An antibody Fv against a DUF2188 domain-containing protein

The target is a DUF2188 domain-containing protein, possibly one domain of it: MSESTVRCWLVKREFGDRNIVTIVYATPDGTQYQRRERSSTALQTGSPVTAAADIPESDLEAVSDDEIRERYATEATRTANQYDPDEPI
The starting binder's heavy and light chains, each numbered sequentially from its first residue: VH: EVKLEESGGGLVQPGGSMKLSCAASGFTFKNYVINWVRQSPEKGLEWVAEITNGMLGLAIYYAESVKERFTILRDDSKSSVYLQMNSLRAEDTGIYYCSRLKAMVSKGNSLLLDVWGAGTTVTVSS VL: DIQMTQSPTSLSASVGETVTITCRTSENIELQITWYQQKQGKSPQVLVYNAKYLLDGVPSRFSGSGSGTQYSLKINSLQPEDFGTYYCQHYHKNRMTFGGGTKLEIK

Predicted complex (target, then binder):
């Protein structure tokens, strides 16, 4: 069983309280995203955070706010401009 | 209405310092990457500096011609960006604009400056 | 850094003429070029993005074209309000580059 994926780019990595890191990948047009929350420990011992991720369409959520869509589009485009997809950031 | 307004320009001697301000209104300032661009008759538009919105960590980039002399700063609580200019030279004379970065993604991936202030004039002269 | 060489630096033309402004780049920029119009005493405004698409409200007498390392802005049937300076621009890896500008004067 396979599901189509969309190449998404890192738009947010924010270190919060209690060693929780919020990671957001978004489609290049900023209309869809996937939010991940990881512990700092899980990031140290797991796979690195890469510039892009191929995300199943069913795991993407719509961005409803126009300014957030613009923000994500800008950051996704900047990340894609600066890094190769598999490059650790 | 989306608006950027520069201030702080004026006359300054070579070797002097000056701080420019840019106040934003009508949009959520902290979400946007901001640039300074200057303009002179000899060079036209010349990019000066960029400060990111901090979502992937705050990052700052400078044109080589101003690196180590200029400092860009932002204060999201005041919806403002600043340009501290030190060791000013005659070639720094010009109109200084702040502007916000936007990706045009519906028909491509260009990054451009969609909103500009009216500019503030800096004159470096003895 | 990507260099952008804009030509001509200055251009005089009569109302009704067609003019073309060219921007050459040191590297392939894959259509990621923006054209700005700056009228005297005003700040620049986006005219054309992604090489060929007009921003809303821009008259259809403007057109952009090109690929690779060479791009053009064409103004058909020049009008008095088209007087001003035109700049091409590209953004690459957190650095923005403008062409040197083309001052368009009406004869």
């Amino acid at each position: 069983m396979s599901e189509s994926t969309v190449r998404c780019w890192l738009v947010k990595r924010e270190f919060g309280d209690r060693n929780i890191v919020t990671i957001v990948y978004a489609t290049p047009d900023g209309t869809q995203y996937q939010r991940r929350e990881r512990s700092s420990t899980a990031l140290q011992t797991g796979s690195p955070v890469t510039a892009a991720a191929d995300i199943p369409e069913s795991d993407l959520e719509a961005v409803s706010d126009d300014e957030i869509r613009e923000r994500y589009a800008t950051e996704a485009t900047r990340t894609a401009n600066q890094y190769d997809p598999d490059e650790p950031i | 209405e989306v608006k950027l307004e520069e201030s702080g320009g004026g006359l300054v001697q070579p070797g002097g310092s000056m701080k420019l301000s840019c106040a934003a209104s009508g949009f959520t300032f902290k979400n946007y990457v901001i640039n300074w661009v200057r303009q002179s008759p000899e060079k036209g538009l010349e990019w000066v500096a960029e400060i990111t919105n901090g979502m992937l960590g705050l990052a700052i980039y400078y044109a080589e011609s101003v690196k180590e002399r200029f400092t860009i700063l932002r204060d999201d609580s005041k919806s403002s960006v600043y340009l501290q200019m030190n060791s000013l030279r005659a070639e720094d004379t010009g109109i200084y604009y702040c502007s916000r970065l936007k990706a045009m993604v519906s028909k491509g991936n260009s990054l451009l400056l969609d909103v500009w202030g009216a500019g503030t004039t800096v004159t470096v002269s003895s | 850094d990507i260099q952008m060489t804009q030509s001509p630096t200055s251009l005089s033309a009569s109302v009704g003429e067609t003019v073309t402004i060219t921007c050459r780049t040191s590297e392939n920029i894959e259509l990621q070029i923006t054209w700005y119009q700056q009228k005297q005493g005003k700040s620049p405004q986006v005219l054309v993005y992604n090489a060929k698409y007009l921003l809303d409200g821009v008259p259809s007498r403007f057109s952009g074209s090109g690929s690779g390392t060479q791009y053009s802005l064409k103004i058909n049937s020049l009008q008095p309000e088209d007087f001003g300076t035109y700049y091409c621009q590209h953004y690459h890896k957190n650095r923005m580059t403008f062409g040197g500008g083309t001052k368009l004067e009406i004869k």
The structures and the binding effects described here were all computed; none was measured in an experiment.

Trial 1 made T28Y + A103T on the heavy chain. T28, in CDR-H1, formed a backbone hydrogen bond and a second hydrogen bond to the target's E67. A103, in CDR-H3, made a backbone hydrogen bond to the target's T74 and lay against T74 and T77. Honestly, the T28Y + A103T mutant looks like a step backward in predicted binding, so the starting design remained the best design so far. Y28 only grazed E67, while T103 bonded to T74 and rested on A73, T74 and T77. The lost hydrogen bonds to E67 may have cost more than T103 gained.

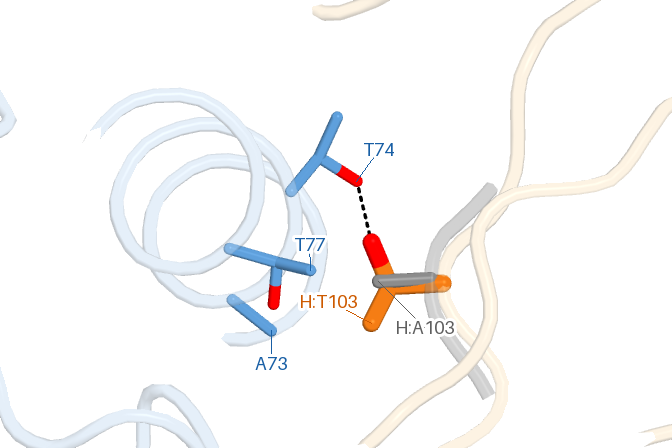
Heavy-chain A103T, with the old side chain in gray, the new one in orange and the target's A73, T74 and T77 in blue. In every panel, a dashed line is a polar contact in that particular model; the discussion ignores those that don't recur across predictions.

Trial 2 made L101E + V105L, both in heavy-chain CDR-H3. L101 had been packed against the target's T74 and R78, and V105 against D29 and A73. The L101E + V105L variant is predicted to bind far more weakly than the running best, and it was set aside. The model settled on no reliable placement, so there are no new contacts to read. One possible cause is the charged glutamate replacing a greasy leucine, but V105L was not tested apart from it.

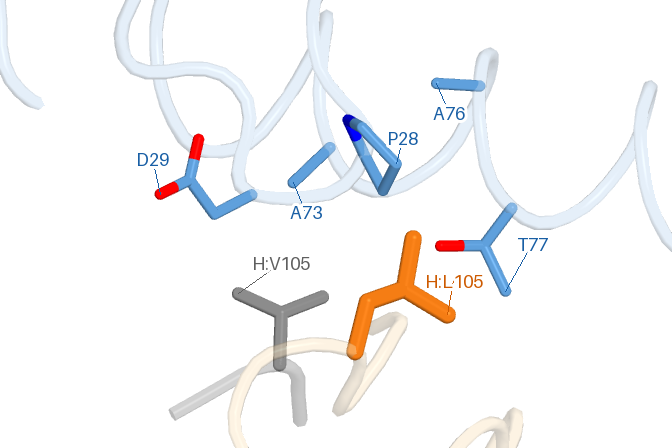
Heavy-chain V105L, laid onto the earlier design's pose, near the target's P28, D29, A73, A76 and T77.

Trial 3 made heavy-chain V105T + light-chain I33L. V105 still touched the target's D29 and A73; light-chain I33, in CDR-L1, had no steady contact with the target. With V105T + I33L, the predicted association of this binder with the target seems to improve, and both edits were carried forward. T105 now sat against P28 and D29 and no longer on A73, while L33 stayed out of contact. Threonine's polarity may suit the surface near D29 better than valine does, though I33L could also have contributed.

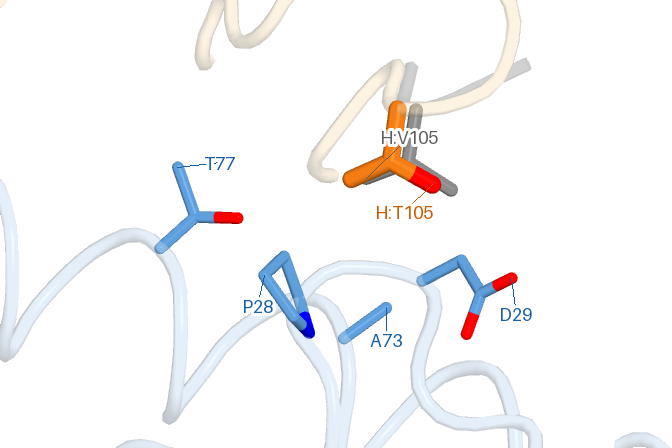
Heavy-chain V105T beside the target's P28, D29, A73 and T77.

Trial 4 made Y32H + A103V + T105V on the heavy chain, the last edit restoring the original valine. In the best design so far, Y32 of CDR-H1 hydrogen-bonded to the target's E70, A103 rested on T77 alone, and T105 met P28 and D29. The interaction made by the Y32H + A103V + T105V variant loses a great deal of strength against the running best, by prediction, and the edits were dropped. No dependable pose emerged, so the contacts cannot show which edit did the harm.

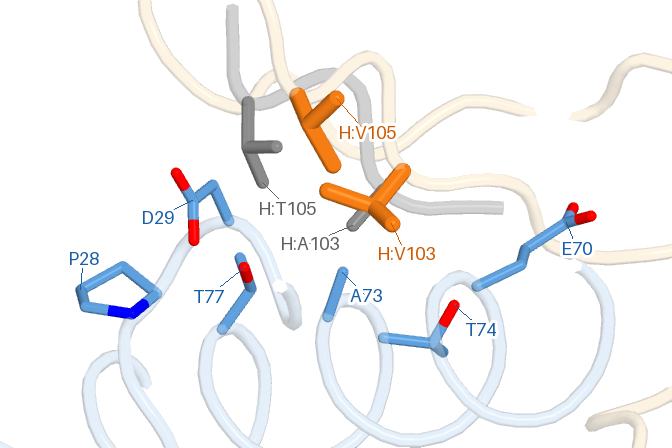
Heavy-chain A103V and T105V near the target's P28, D29, E70, A73, T74 and T77.

Trial 5 made E50Y + M55E + A103H on the heavy chain. E50, in CDR-H2, grazed the target's R78. M55, in the same loop, covered V11, K12, R71, Y72 and E75 and shared a backbone-to-backbone hydrogen bond with R13. A103 touched T77. E50Y + M55E + A103H on the binder: predicted binding far down vs. the running best, which stayed unchanged. Again the model gave no trustworthy pose. Losing E50's negative charge near R78 is a plausible contributor, but three edits moved together.

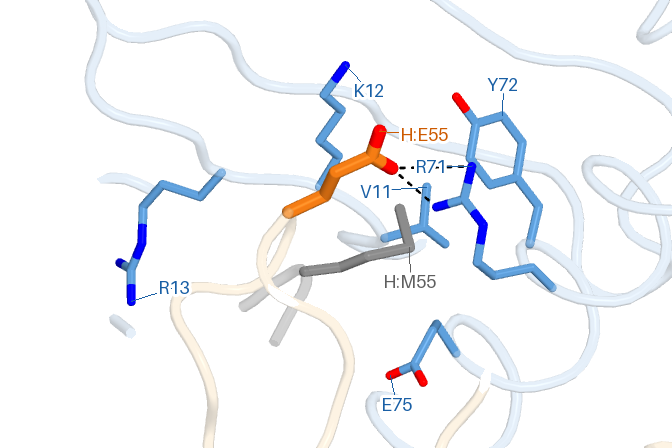
Heavy-chain M55E facing the target's V11, K12, R13, R71, Y72 and E75.

Trial 6 made Y32H + A103V on the heavy chain, this time leaving T105 in place. Y32 still bonded to the target's E70, and A103 still lay on T77. With Y32H + A103V, predicted binding comes out far weaker than for the running best, so neither edit was kept. The pose was unreliable here too. The contacts offer no explanation, but the comparison with trial 4 does help: a large predicted loss appears even without the return to valine at 105.

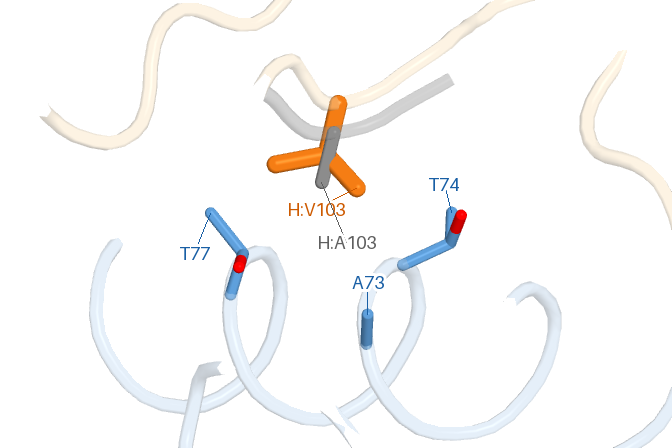
Heavy-chain A103V beside the target's A73, T74 and T77.

Trial 7 made L101M + A103V + L111T, all in heavy-chain CDR-H3. L101 contacted the target's T74 and R78, A103 contacted T77, and L111 contacted T77 and R78. Honestly, the L101M + A103V + L111T mutant looks like a large step backward in predicted binding, and the best design so far stood. No pose was firm enough to interpret. Threonine is smaller and more polar than leucine, so thinner packing at 111 is a reasonable suspicion, but not an isolated one.

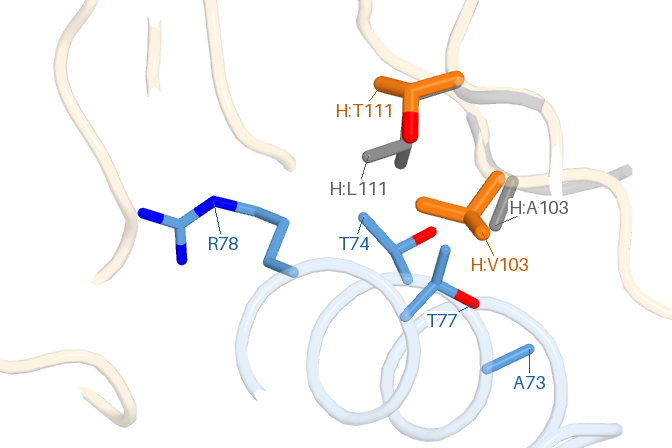
Heavy-chain A103V and L111T, laid onto the earlier design's pose, near the target's A73, T74, T77 and R78.

Trial 8 made Y32K + N53S + K102N on the heavy chain. Y32 bonded to the target's E70, N53 of CDR-H2 bonded to E75, and K102 of CDR-H3 formed a salt bridge with E70. The Y32K + N53S + K102N variant is predicted to bind more weakly than the running best, and it went no further. S53 kept the bond to E75 and N102 found one to T74, but K32 only brushed E67. L101 also left T74, and light-chain Y91 lost its hydrogen bond to R78. The missing salt bridge to E70 is the likeliest cost, since asparagine carries no charge.

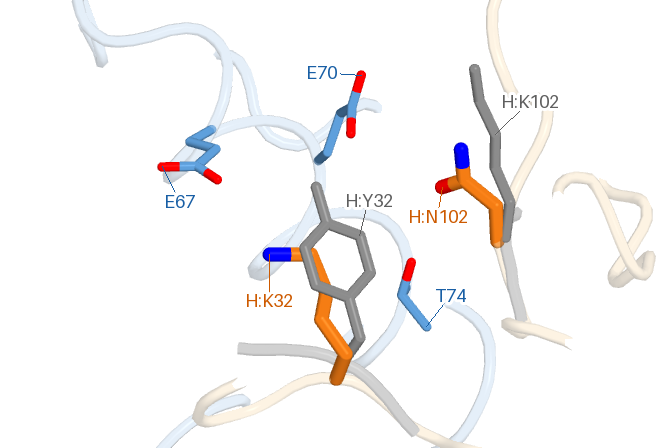
Heavy-chain Y32K and K102N near the target's E67, E70 and T74.

Trial 9 made T52S + A103V on the heavy chain. T52, in CDR-H2, skimmed the target's R78, and A103 rested on T77. With T52S + A103V, the predicted association of this binder with the target seems to improve, and both edits joined the best design so far. S52 touched R78 as lightly as before, while V103 lay against A73 and T74. Elsewhere V33 reached R78, Y61 bonded to Q82, and N109's side chain bonded to the backbone of P28; some contacts by T28, M55 and L101 were lost. Valine's larger greasy surface probably helps at 103. That makes A103V by itself a less likely culprit in trials 4, 6 and 7.

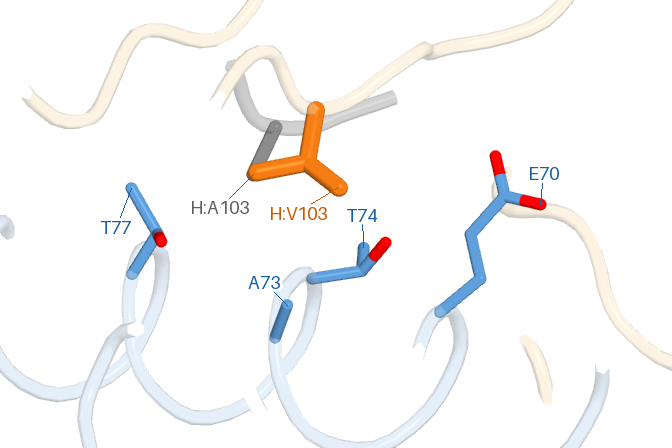
Heavy-chain A103V near the target's E70, A73, T74 and T77.

Trial 10 made Y32K + N109R on the heavy chain. Y32 now only grazed the target's E70. N109, in CDR-H3, bonded to T77 and to the backbone of P28, and lay against both residues. The interaction made by the Y32K + N109R variant loses much strength against the running best, by prediction, and the edits were rejected. R109 still leaned on P28 and T77 but formed neither hydrogen bond, and K32 merely skimmed E67 and E70. The lost bonds at 109 probably mattered, though Y32K may share the blame.

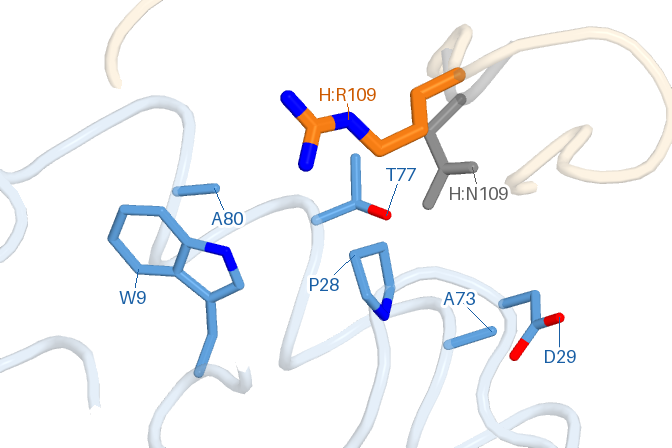
Heavy-chain N109R around the target's W9, P28, D29, A73, T77 and A80.

Trial 11 made heavy-chain T28V + E50D and light-chain Y91Q. T28 bonded to the target's E67, E50 now held a salt bridge with R78, and Y91 of CDR-L3 made a backbone hydrogen bond to N81. T28V + E50D + Y91Q on the binder: predicted binding down vs. the running best, which was retained. D50 kept the salt bridge, V28 touched E67 without bonding, and Q91 only brushed N81. Light-chain K93 and heavy-chain Y61 also lost their hydrogen bonds. Fewer polar links may explain the drop, in part because valine's side chain cannot hydrogen-bond.

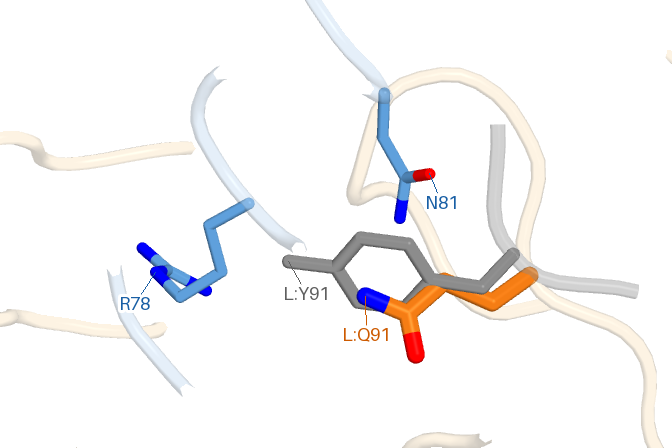
Light-chain Y91Q beside the target's R78 and N81.

Trial 12 made E50Y + S52R, both in heavy-chain CDR-H2. E50 held its salt bridge to the target's R78, and S52 lightly touched the same residue. With E50Y + S52R, predicted binding comes out far weaker than for the running best, and the pair was discarded. No reliable pose resulted. The likely problem is charge: the edits remove a negative side chain and add a positive one close to a positive target residue.

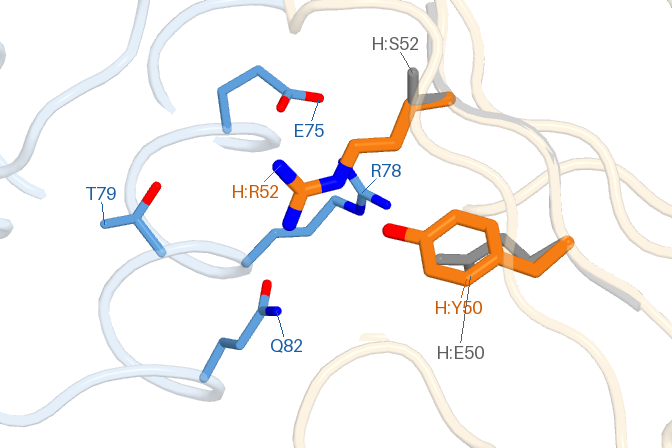
Heavy-chain E50Y and S52R, laid onto the earlier design's pose, near the target's E75, R78, T79 and Q82.

Trial 13 made V33T + V103I on the heavy chain. V33, in CDR-H1, lay on the target's R78, and V103 on A73 and T74. Honestly, the V33T + V103I mutant looks like a large step backward in predicted binding, so both valines stayed. T33 only grazed E75 and R78. I103 kept A73 and T74 and added T77, yet T105, N109 and L111 each lost a contact. Isoleucine's extra bulk may have disturbed its neighbors, but V33T cannot be ruled out.

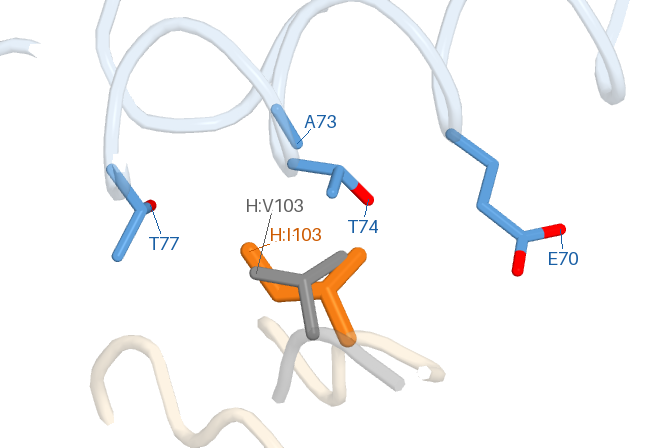
Heavy-chain V103I near the target's E70, A73, T74 and T77.

Trial 14 made heavy-chain N53K + light-chain H92N. N53 bonded to the target's E75, and H92 of CDR-L3 brushed N81. The N53K + H92N variant is predicted to bind more weakly than the running best, and it was not adopted. K53 had no steady contact despite the acidic E75 nearby, and N92 touched N81 no more firmly than H92 had. Lysine's long, charged side chain may simply fit poorly at 53.

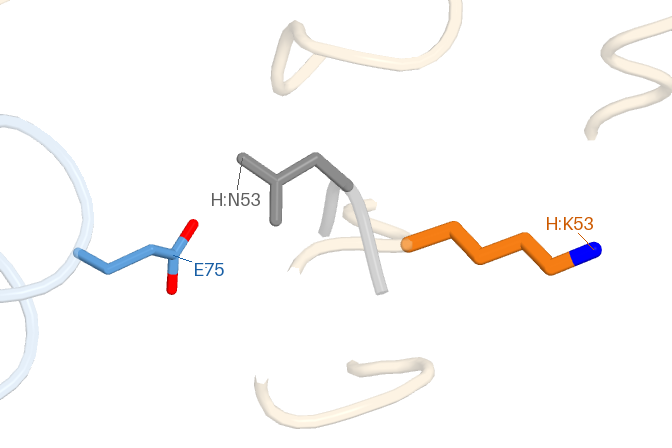
Heavy-chain N53K beside the target's E75.

Trial 15 made heavy-chain L56H + light-chain K93N. L56, in CDR-H2, covered the target's L10, V11 and K12, and K93 of CDR-L3 made a backbone hydrogen bond to N81. With L56H + K93N, the predicted association of this binder with the target seems to deteriorate badly, and the edits were abandoned. H56 held no steady contact, and N93 only skimmed N81 and Q82. M55 moved onto L10 and V11 but lost its backbone bond to R13. Histidine, being more polar, is probably a poor substitute for leucine against L10 and V11.

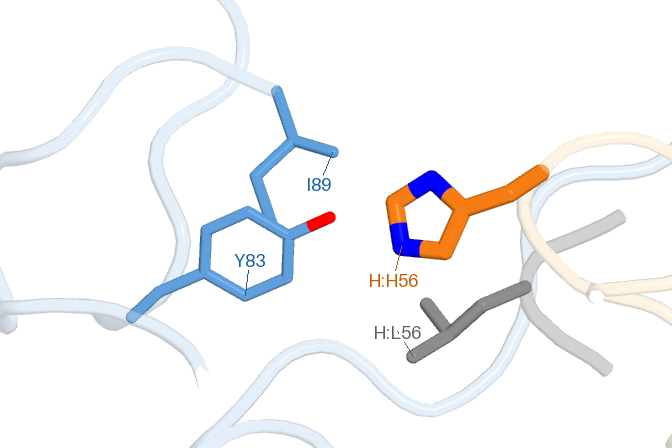
Heavy-chain L56H, with the old binder laid onto the new pose, near the target's Y83 and I89.

Trial 16 made heavy-chain N53T + M55L and light-chain M96W. N53 bonded to the target's E75; M55 lay on R71, Y72 and E75 and kept its backbone bond to R13; M96, in CDR-L3, had no steady contact. The interaction made by the N53T + M55L + M96W variant gains strength over the running best, by prediction, and all three edits were kept. T53 only grazed R71 and E75. L55 held every M55 contact and added K12, which may be the main benefit, as leucine is also greasy. W96 still did not touch the target, so its part is unexplained.

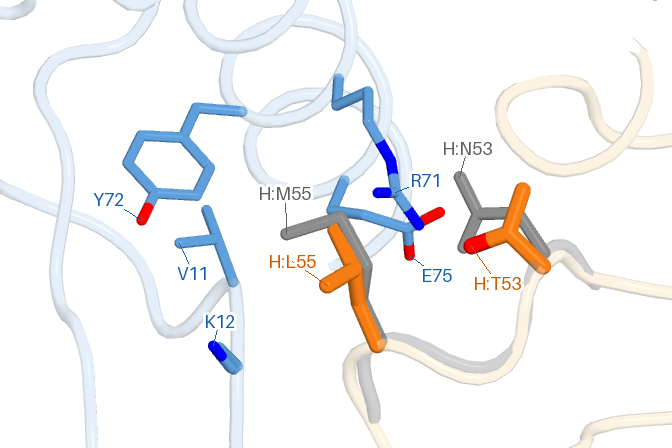
Heavy-chain N53T and M55L near the target's V11, K12, R71, Y72 and E75.

This last variant is the best design overall, predicted to bind far better than the start. It carries heavy-chain T52S, N53T, M55L, A103V and V105T, and light-chain I33L and M96W: VH: EVKLEESGGGLVQPGGSMKLSCAASGFTFKNYVINWVRQSPEKGLEWVAEISTGLLGLAIYYAESVKERFTILRDDSKSSVYLQMNSLRAEDTGIYYCSRLKVMTSKGNSLLLDVWGAGTTVTVSS VL: DIQMTQSPTSLSASVGETVTITCRTSENIELQLTWYQQKQGKSPQVLVYNAKYLLDGVPSRFSGSGSGTQYSLKINSLQPEDFGTYYCQHYHKNRWTFGGGTKLEIK

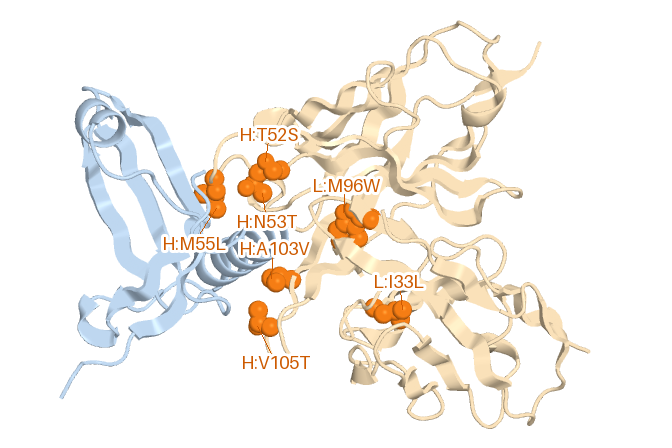
The whole final complex, with the target in pale blue, the binder in pale orange and the side chains that differ from the start as orange spheres.

The predictions favor a heavy chain that matches charge at two points and greasy surface at several others. Keep a negative side chain at 50 for the target's R78: both trials with tyrosine there fell far in predicted binding, and aspartate held the salt bridge, though in a losing combination. Keep K102 for E70. Keep leucine at 56 over L10, V11 and K12, and a greasy side chain at 55, where leucine is the current choice.

In CDR-H3, the predictions favor valine at 103 against A73 and T74; threonine and isoleucine appeared only in losing combinations. They also favor threonine at 105 near P28 and D29, and asparagine at 109 for its bonds to P28 and T77. In CDR-H1, T28 and Y32 are best left alone, since every trial that changed either one came out worse by prediction, always with other edits present. At 53, threonine is acceptable even without asparagine's bond to E75.

Avoid adding positive charge at 52, 53 or 109, and avoid glutamate at 55 or 101, bearing in mind that each was tried only alongside other edits. On the light chain, Y91 and K93 are worth keeping for their contacts with N81. The changes at 33 and 96 came with predicted gains but never touched the target, so they deserve testing on their own.